Mutations in a helical minibinder against translation initiation factor IF-3

A histidine in a surface loop marks the binding site on translation initiation factor IF-3 from an uncultured Oscillibacter species. Beside it lies a hydrophobic patch with charged residues around its rim. All structures and outcomes below were computed, and none was measured experimentally.

Target sequence, possibly one domain of the protein: MNYGKFRFEQSKREKEARKNQHVVEIKEIRMSPGIDIGDFNTKLKNAQKFIAEGNRVKVSVRFRGREMAHTDIGRTLLKRFAEQCAETAALDKDAKLEGRMMSIFLSPKTGK

Starting binder, 63 residues: SDDAEIAYLEFMLARVREMKARARRRMARHASEEDEEELDDLDYLEYMLERLIRIFRQARAQQ

Backbone model:
């Protein structure tokens, strides 16, 4: 029995299984803390479309300069965004500030 | 509730506007770089709060 051929075929099967594994795609949507209502609604519609397609969505607020003194605005904005998606998406993680970016993650609600 | 959140945001907006008025009165008496920076920051905070309030009010109307 060729032991090297056996190991090669096992590695190939593992690689193919990894390729066939359902890859969770994460779509990203970014906002400024001063986003106007029109842009907010456009981004919300896009997030809802991504969720309907089965994707996770990372929704972020980027703070620039003196905006870093007002991160509460971004937190409130992300809370509202998540509420507007709540019929079809679950909030996976609360808003978290990392550097200049505050983010939440929304996942499609599935019948589990 | 949306009503409670909007009331809070409007309270914050009114407070920001009062702080702006106080900063303007100080600058009218004595020019200050610190007051200019505070006023600029408060202007942007006011701008963000006004837009945030509109976002909350629009979603309430949709419900």

Initially, the binder's second helix laid Leu45, Met48, Leu49, Leu52 and Ile55 across a target surface formed by Pro33, Ile37, Phe40, His70, Ile73, Thr76 and Leu77. From the first helix, Asp2 and Glu5 formed salt bridges with target Arg80 and Lys79, respectively. Each variant carried binder mutations made on the running best and was compared with it.

(1) E5V/E37S/Q63K ranked far lower than the start. Binder Glu5 had paired with target Lys79, Glu37 had made a backbone hydrogen bond with target Arg66, and Gln63 had no steady contact. The variant could not be placed reliably. Removing acidic groups near basic target residues may have contributed, but the mutations were not separated.

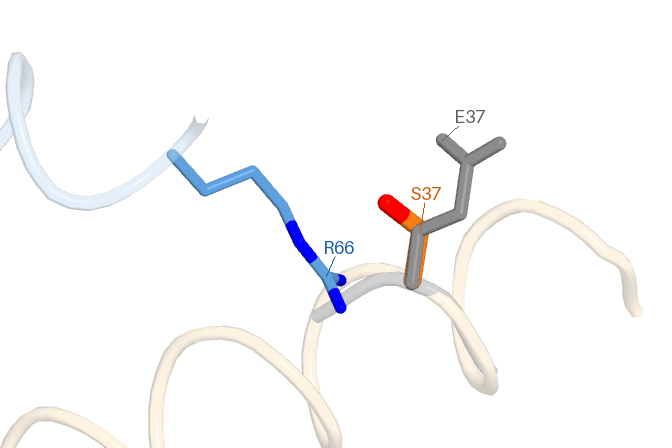
E37S near Arg66, with the variant laid onto the earlier pose, the old side chain in gray, the new in orange and target residues in blue. The close-ups each come from a single predicted structure, whose polar contacts are dashed; some don't hold up in repeat predictions, and the text doesn't count them.

(2) With L45M, the modelled interface deteriorated sharply. Binder Leu45 had packed against target His70 and Ile73, whereas methionine kept only His70. A new contact between binder Arg54 and target Ile37 did not compensate. Branched leucine probably fitted here better than a longer, more flexible chain.

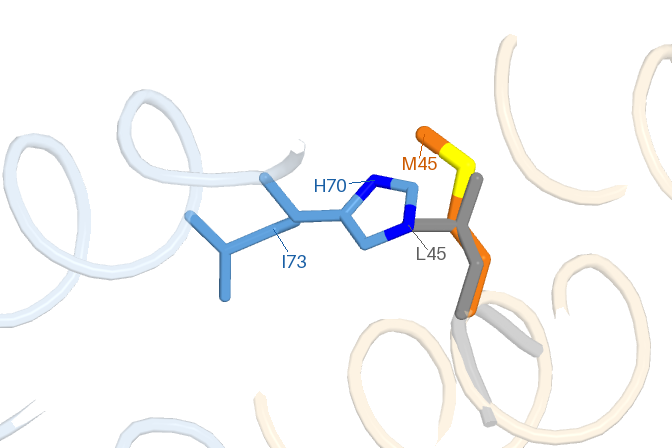
L45M beside target His70 and Ile73.

(3) E37R/L45I/L52H was predicted to destabilize the complex severely, and yielded no dependable pose. Besides replacing binder Glu37 near target Arg66, it altered the branching at position 45 and put a polar ring where Leu52 had rested on target Ile73, Thr76 and Leu77. Either hydrophobic position could plausibly account for the loss.

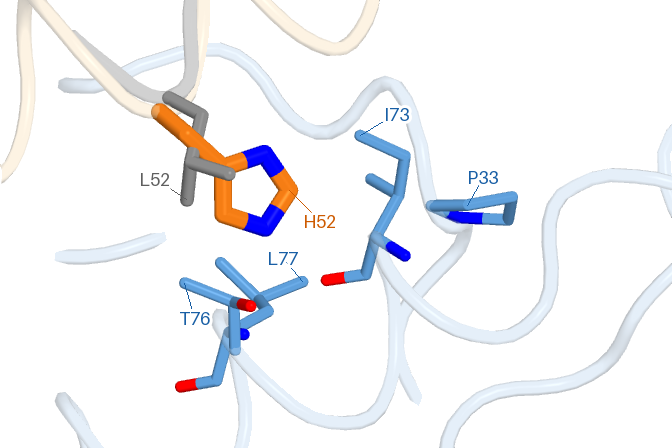
L52H, overlaid on the earlier pose, with target Pro33, Ile73, Thr76 and Leu77.

(4) D2L scored above the start and became the running best. Binder Asp2 had formed a salt bridge with target Arg80 but also lay near the like-charged target Glu83. Leucine packed against Arg80 instead, whose long side chain offers some nonpolar surface. Relief of repulsion may have helped, although binder Glu5 now approached Glu83 and lost its bridge to target Lys79. Binder Tyr47 also left target Gly34.

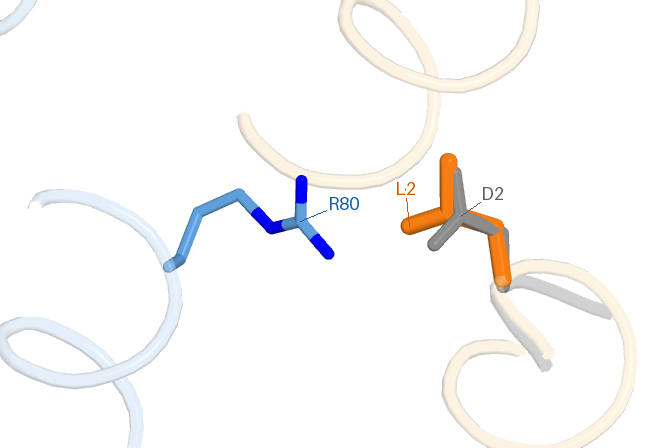
D2L next to target Arg80.

(5) L45H/I55F was predicted to bind much worse, and its position on the target was uncertain. Binder Leu45 had covered target His70 and Ile73, and Ile55 had covered target Ile37 and Phe40. Histidine added polarity and phenylalanine added bulk, either of which might have disturbed the packing.

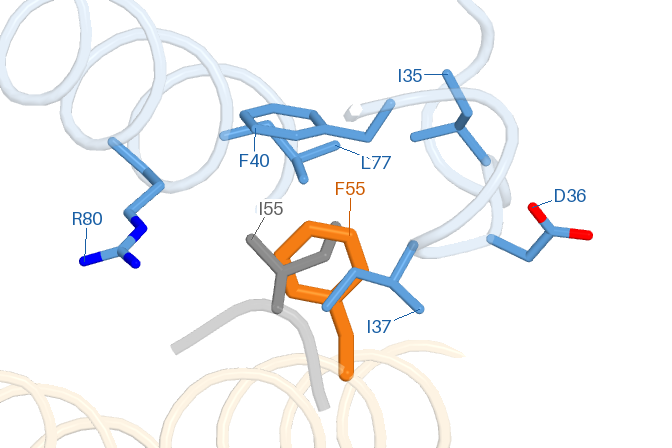
I55F among target Ile35, Asp36, Ile37, Phe40, Leu77 and Arg80.

(6) Y44Q/L52M/I55V scored far below the running best, with no trustworthy pose. Binder Tyr44 had packed against target Arg66 and Glu67 and hydrogen-bonded to the latter. Its ring was removed while Leu52 and Ile55, both on the hydrophobic patch, became more flexible and smaller, respectively. Preserving hydrophobicity at those positions was not enough in this combination.

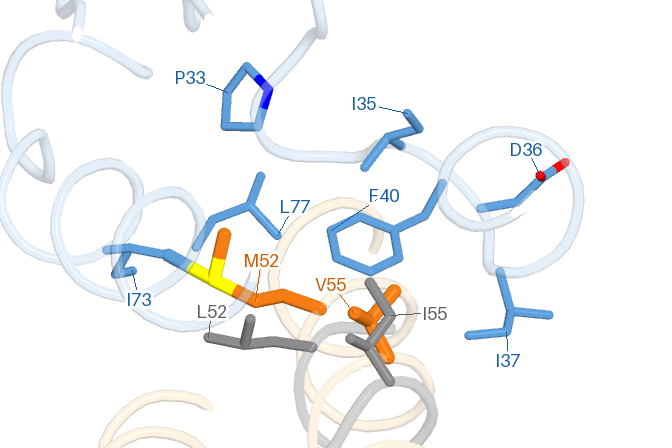
I55V and L52M with target Pro33, Ile35, Asp36, Ile37, Phe40, Ile73 and Leu77.

(7) The modelled interface improved with E36K/E37R, and both mutations were carried forward. Neither binder position contacted the target steadily, either in the running best or in the variant. Binder Glu5 regained its salt bridge with target Lys79. The charge reversals may have acted indirectly, but the local contacts did not explain the gain.

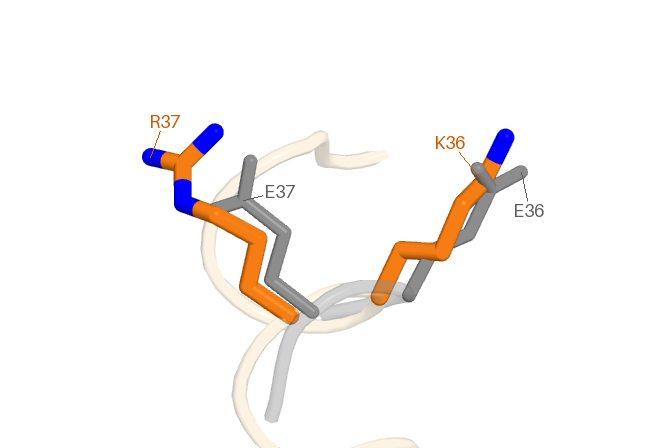
E36K and E37R, with no target residue near enough to be drawn.

(8) D41N/R51F/R54V ranked much lower and could not be positioned with confidence. Binder Asp41 had hydrogen-bonded to target His70, while Arg51 had hydrogen-bonded to the backbone of target Gly34 and packed against Asp36. Arg54 had only grazed target Ile37. A phenylalanine side chain cannot donate that hydrogen bond, a possible cause, though the other mutations could also have mattered.

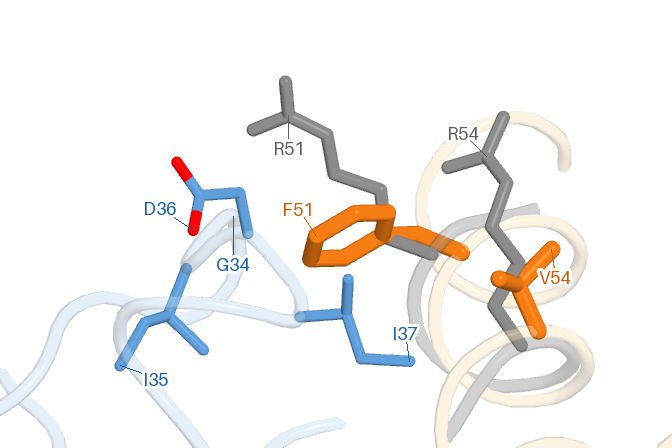
R51F and R54V alongside target Gly34, Ile35, Asp36 and Ile37.

(9) L2V/Y44F/L49T was predicted to destabilize the complex strongly. Binder Phe44 still packed against target Arg66 and Glu67 but, lacking the hydroxyl, lost the hydrogen bond to Glu67. The shorter Val2 and Thr49 scarcely reached target Arg80 and Ile73, respectively, where leucines had packed. Every mutation thinned an interaction, so none could be singled out.

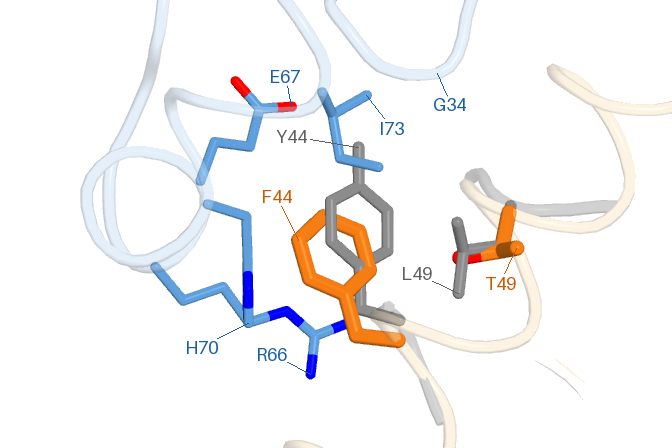
Y44F and L49T with target Gly34, Arg66, Glu67, His70 and Ile73.

(10) For L2I/L45I/I55A, predicted binding was far worse and no reliable pose emerged. Alanine removed most of the binder side chain that had contacted target Ile37, Phe40 and Arg80. The isoleucines kept leucine's size but changed its shape, at position 2 against target Arg80 and at 45 against target His70 and Ile73. Lost packing was a likely explanation.

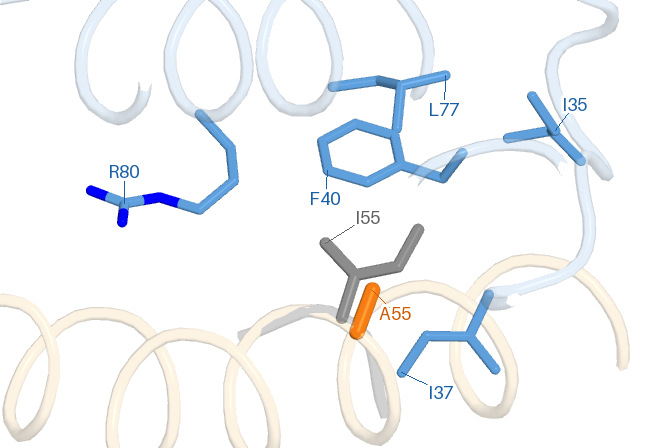
I55A, superimposed on the earlier pose, with target Ile35, Ile37, Phe40, Leu77 and Arg80.

(11) A28K/D40G/R51N ranked about level with the running best and was not adopted. Binder Asn51 preserved the hydrogen bond to the target Gly34 backbone and the packing on Asp36, and also met Ile35. Binder Tyr47 returned to Gly34, but Leu2 and Glu5 lost target Arg80 and Lys79, respectively. Position 28 remained out of contact, and position 40 still only brushed target Arg66.

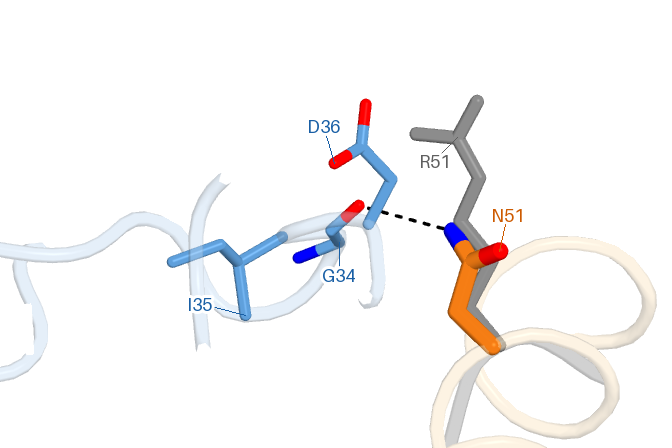
R51N at target Gly34, Ile35 and Asp36.

(12) V16T/H30E/R51N also left the ranking essentially unchanged and was set aside. Binder positions 16 and 30 had no steady target contact before or after. Asn51 again bonded to the target Gly34 backbone and packed against Ile35 and Asp36, with binder Tyr47 on Gly34. A short amide apparently served this loop about as well as arginine.

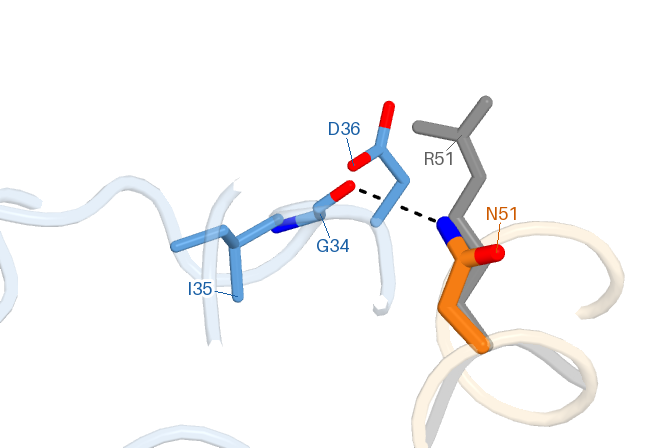
R51N against the target loop residues Gly34, Ile35 and Asp36.

(13) Y44H/R51N/F56H was predicted to stabilize the complex and became the running best. Binder His44, a ring with polar atoms, retained both the packing on target Arg66 and Glu67 and the hydrogen bond to Glu67. Asn51 kept the bond to target Gly34 and added Ile35, while binder Tyr47 and Met48 gained packing on Gly34. His56 stayed on target Arg80 but gave up Thr76. Binder Glu5 lost target Lys79, and Ile55 lost Arg80. Since earlier variants containing R51N had been neutral, one or both histidines may have supplied the gain.

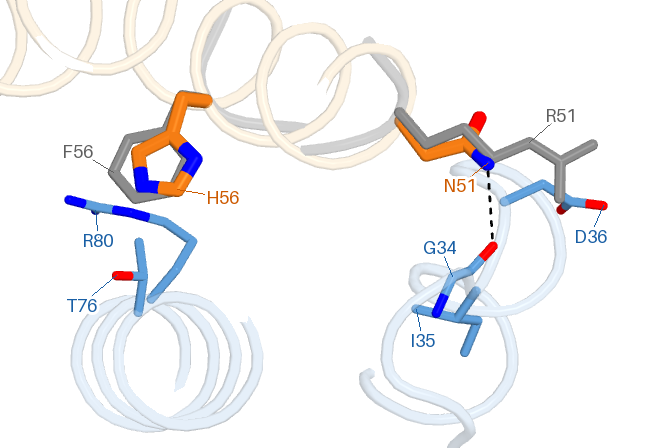
R51N and F56H with target Gly34, Ile35, Asp36, Thr76 and Arg80.

(14) D40A/Q58H scored about the same as the running best, which was retained. Binder Ala40 lost a marginal contact with target Arg66. His58 packed on target Ile37 as Gln58 had, but without the hydrogen bond to target Asn41, suggesting that this bond was dispensable here.

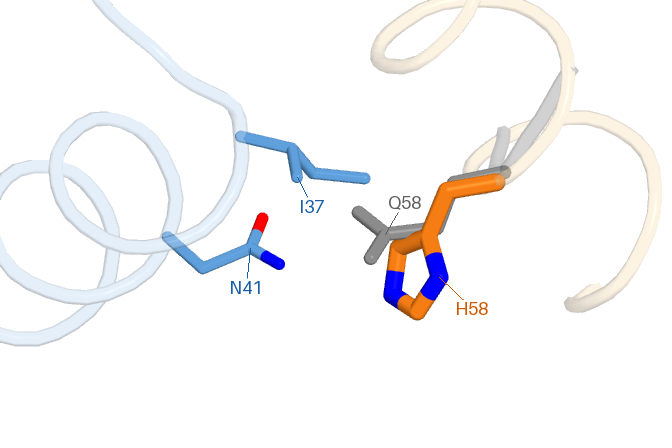
Q58H near target Ile37 and Asn41.

(15) The modelled interface deteriorated greatly with Q58V/A59K. Binder Val58 kept target Ile37 and lost the bond to Asn41, a loss tolerated in the preceding variant. Ala59 had lightly touched target Arg80 and Gln84, whereas lysine packed on Gln84. Valine's low helix propensity or a positive charge near Arg80 may have been responsible. Restoring the bridge from binder Glu5 to target Lys79 did not offset the loss.

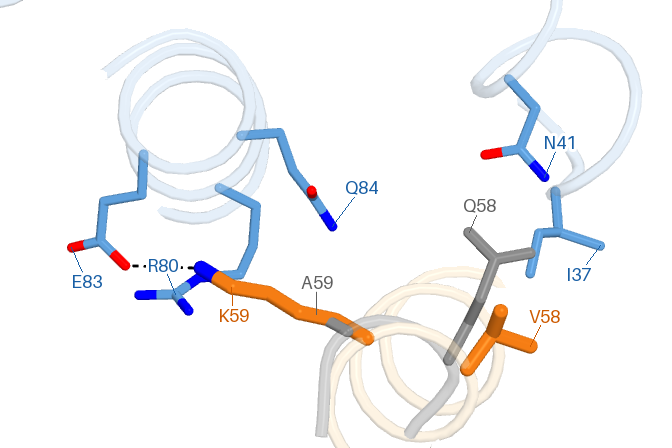
A59K and Q58V with target Ile37, Asn41, Arg80, Glu83 and Gln84.

(16) The reversion N51R made no appreciable difference to the ranking, so binder Asn51 stayed. Arginine kept the hydrogen bond to the target Gly34 backbone and the contact with Asp36 but lost Ile35, while binder Arg54 gained target Ile37. This single mutation supported the view that the histidines, rather than Asn51, underlay the gain in variant 13.

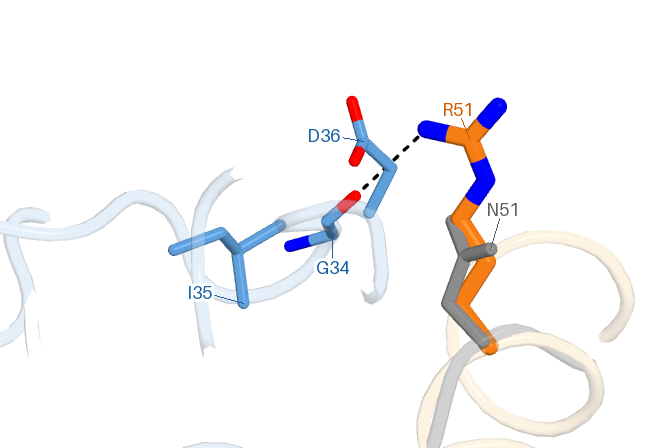
N51R beside target Gly34, Ile35 and Asp36.

The best design overall was variant 13, carrying D2L/E36K/E37R/Y44H/R51N/F56H. It ranked far higher than the start, and its interface was predicted with confidence. In its final model, binder Glu5 formed a salt bridge with target Arg80 and Asp41 with target Arg66. Leu45 packed only on target His70, and Leu2 showed no steady contact, so some contact details varied between models.

Final sequence: SLDAEIAYLEFMLARVREMKARARRRMARHASEEDKRELDDLDHLEYMLENLIRIHRQARAQQ

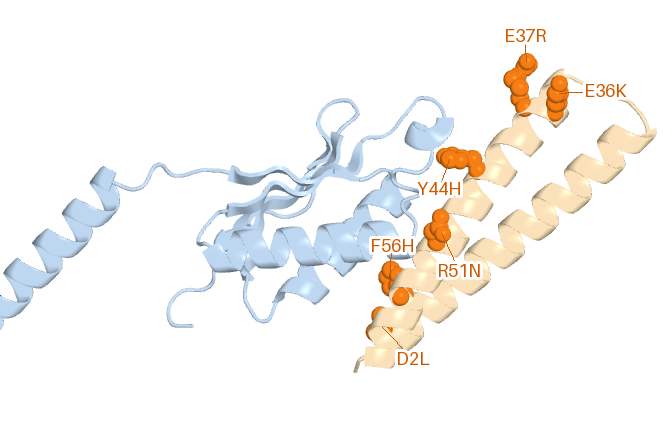
The whole final complex, with the target in pale blue, the binder in pale orange and side chains differing from the start as orange spheres.

Overall, the predictions favored a helix presenting aliphatic side chains to the target's hydrophobic patch: Leu45 at His70, Met48 at Pro33 and Ile73, Leu49 at Ile73, Leu52 at Ile73, Thr76 and Leu77, and Ile55 at Ile37 and Phe40. Met48 was never varied. Every variant altering the others ranked far lower, although only L45M was tested alone.

At the rim, the predictions favored a hydrogen-bonding ring, histidine or tyrosine, at binder position 44 for target Glu67, and a donor, asparagine or arginine, at 51 for the target Gly34 backbone. Leucine was preferred to aspartate at binder position 2. Histidine at 56 and basic residues at 36 and 37 were favored as parts of combinations, and position 58 tolerated glutamine or histidine. The predictions argued against reshaping, shrinking or adding polarity to the central hydrophobic side chains, and against combinations that removed hydrogen bonding at 44 or 51 or paired Val58 with Lys59.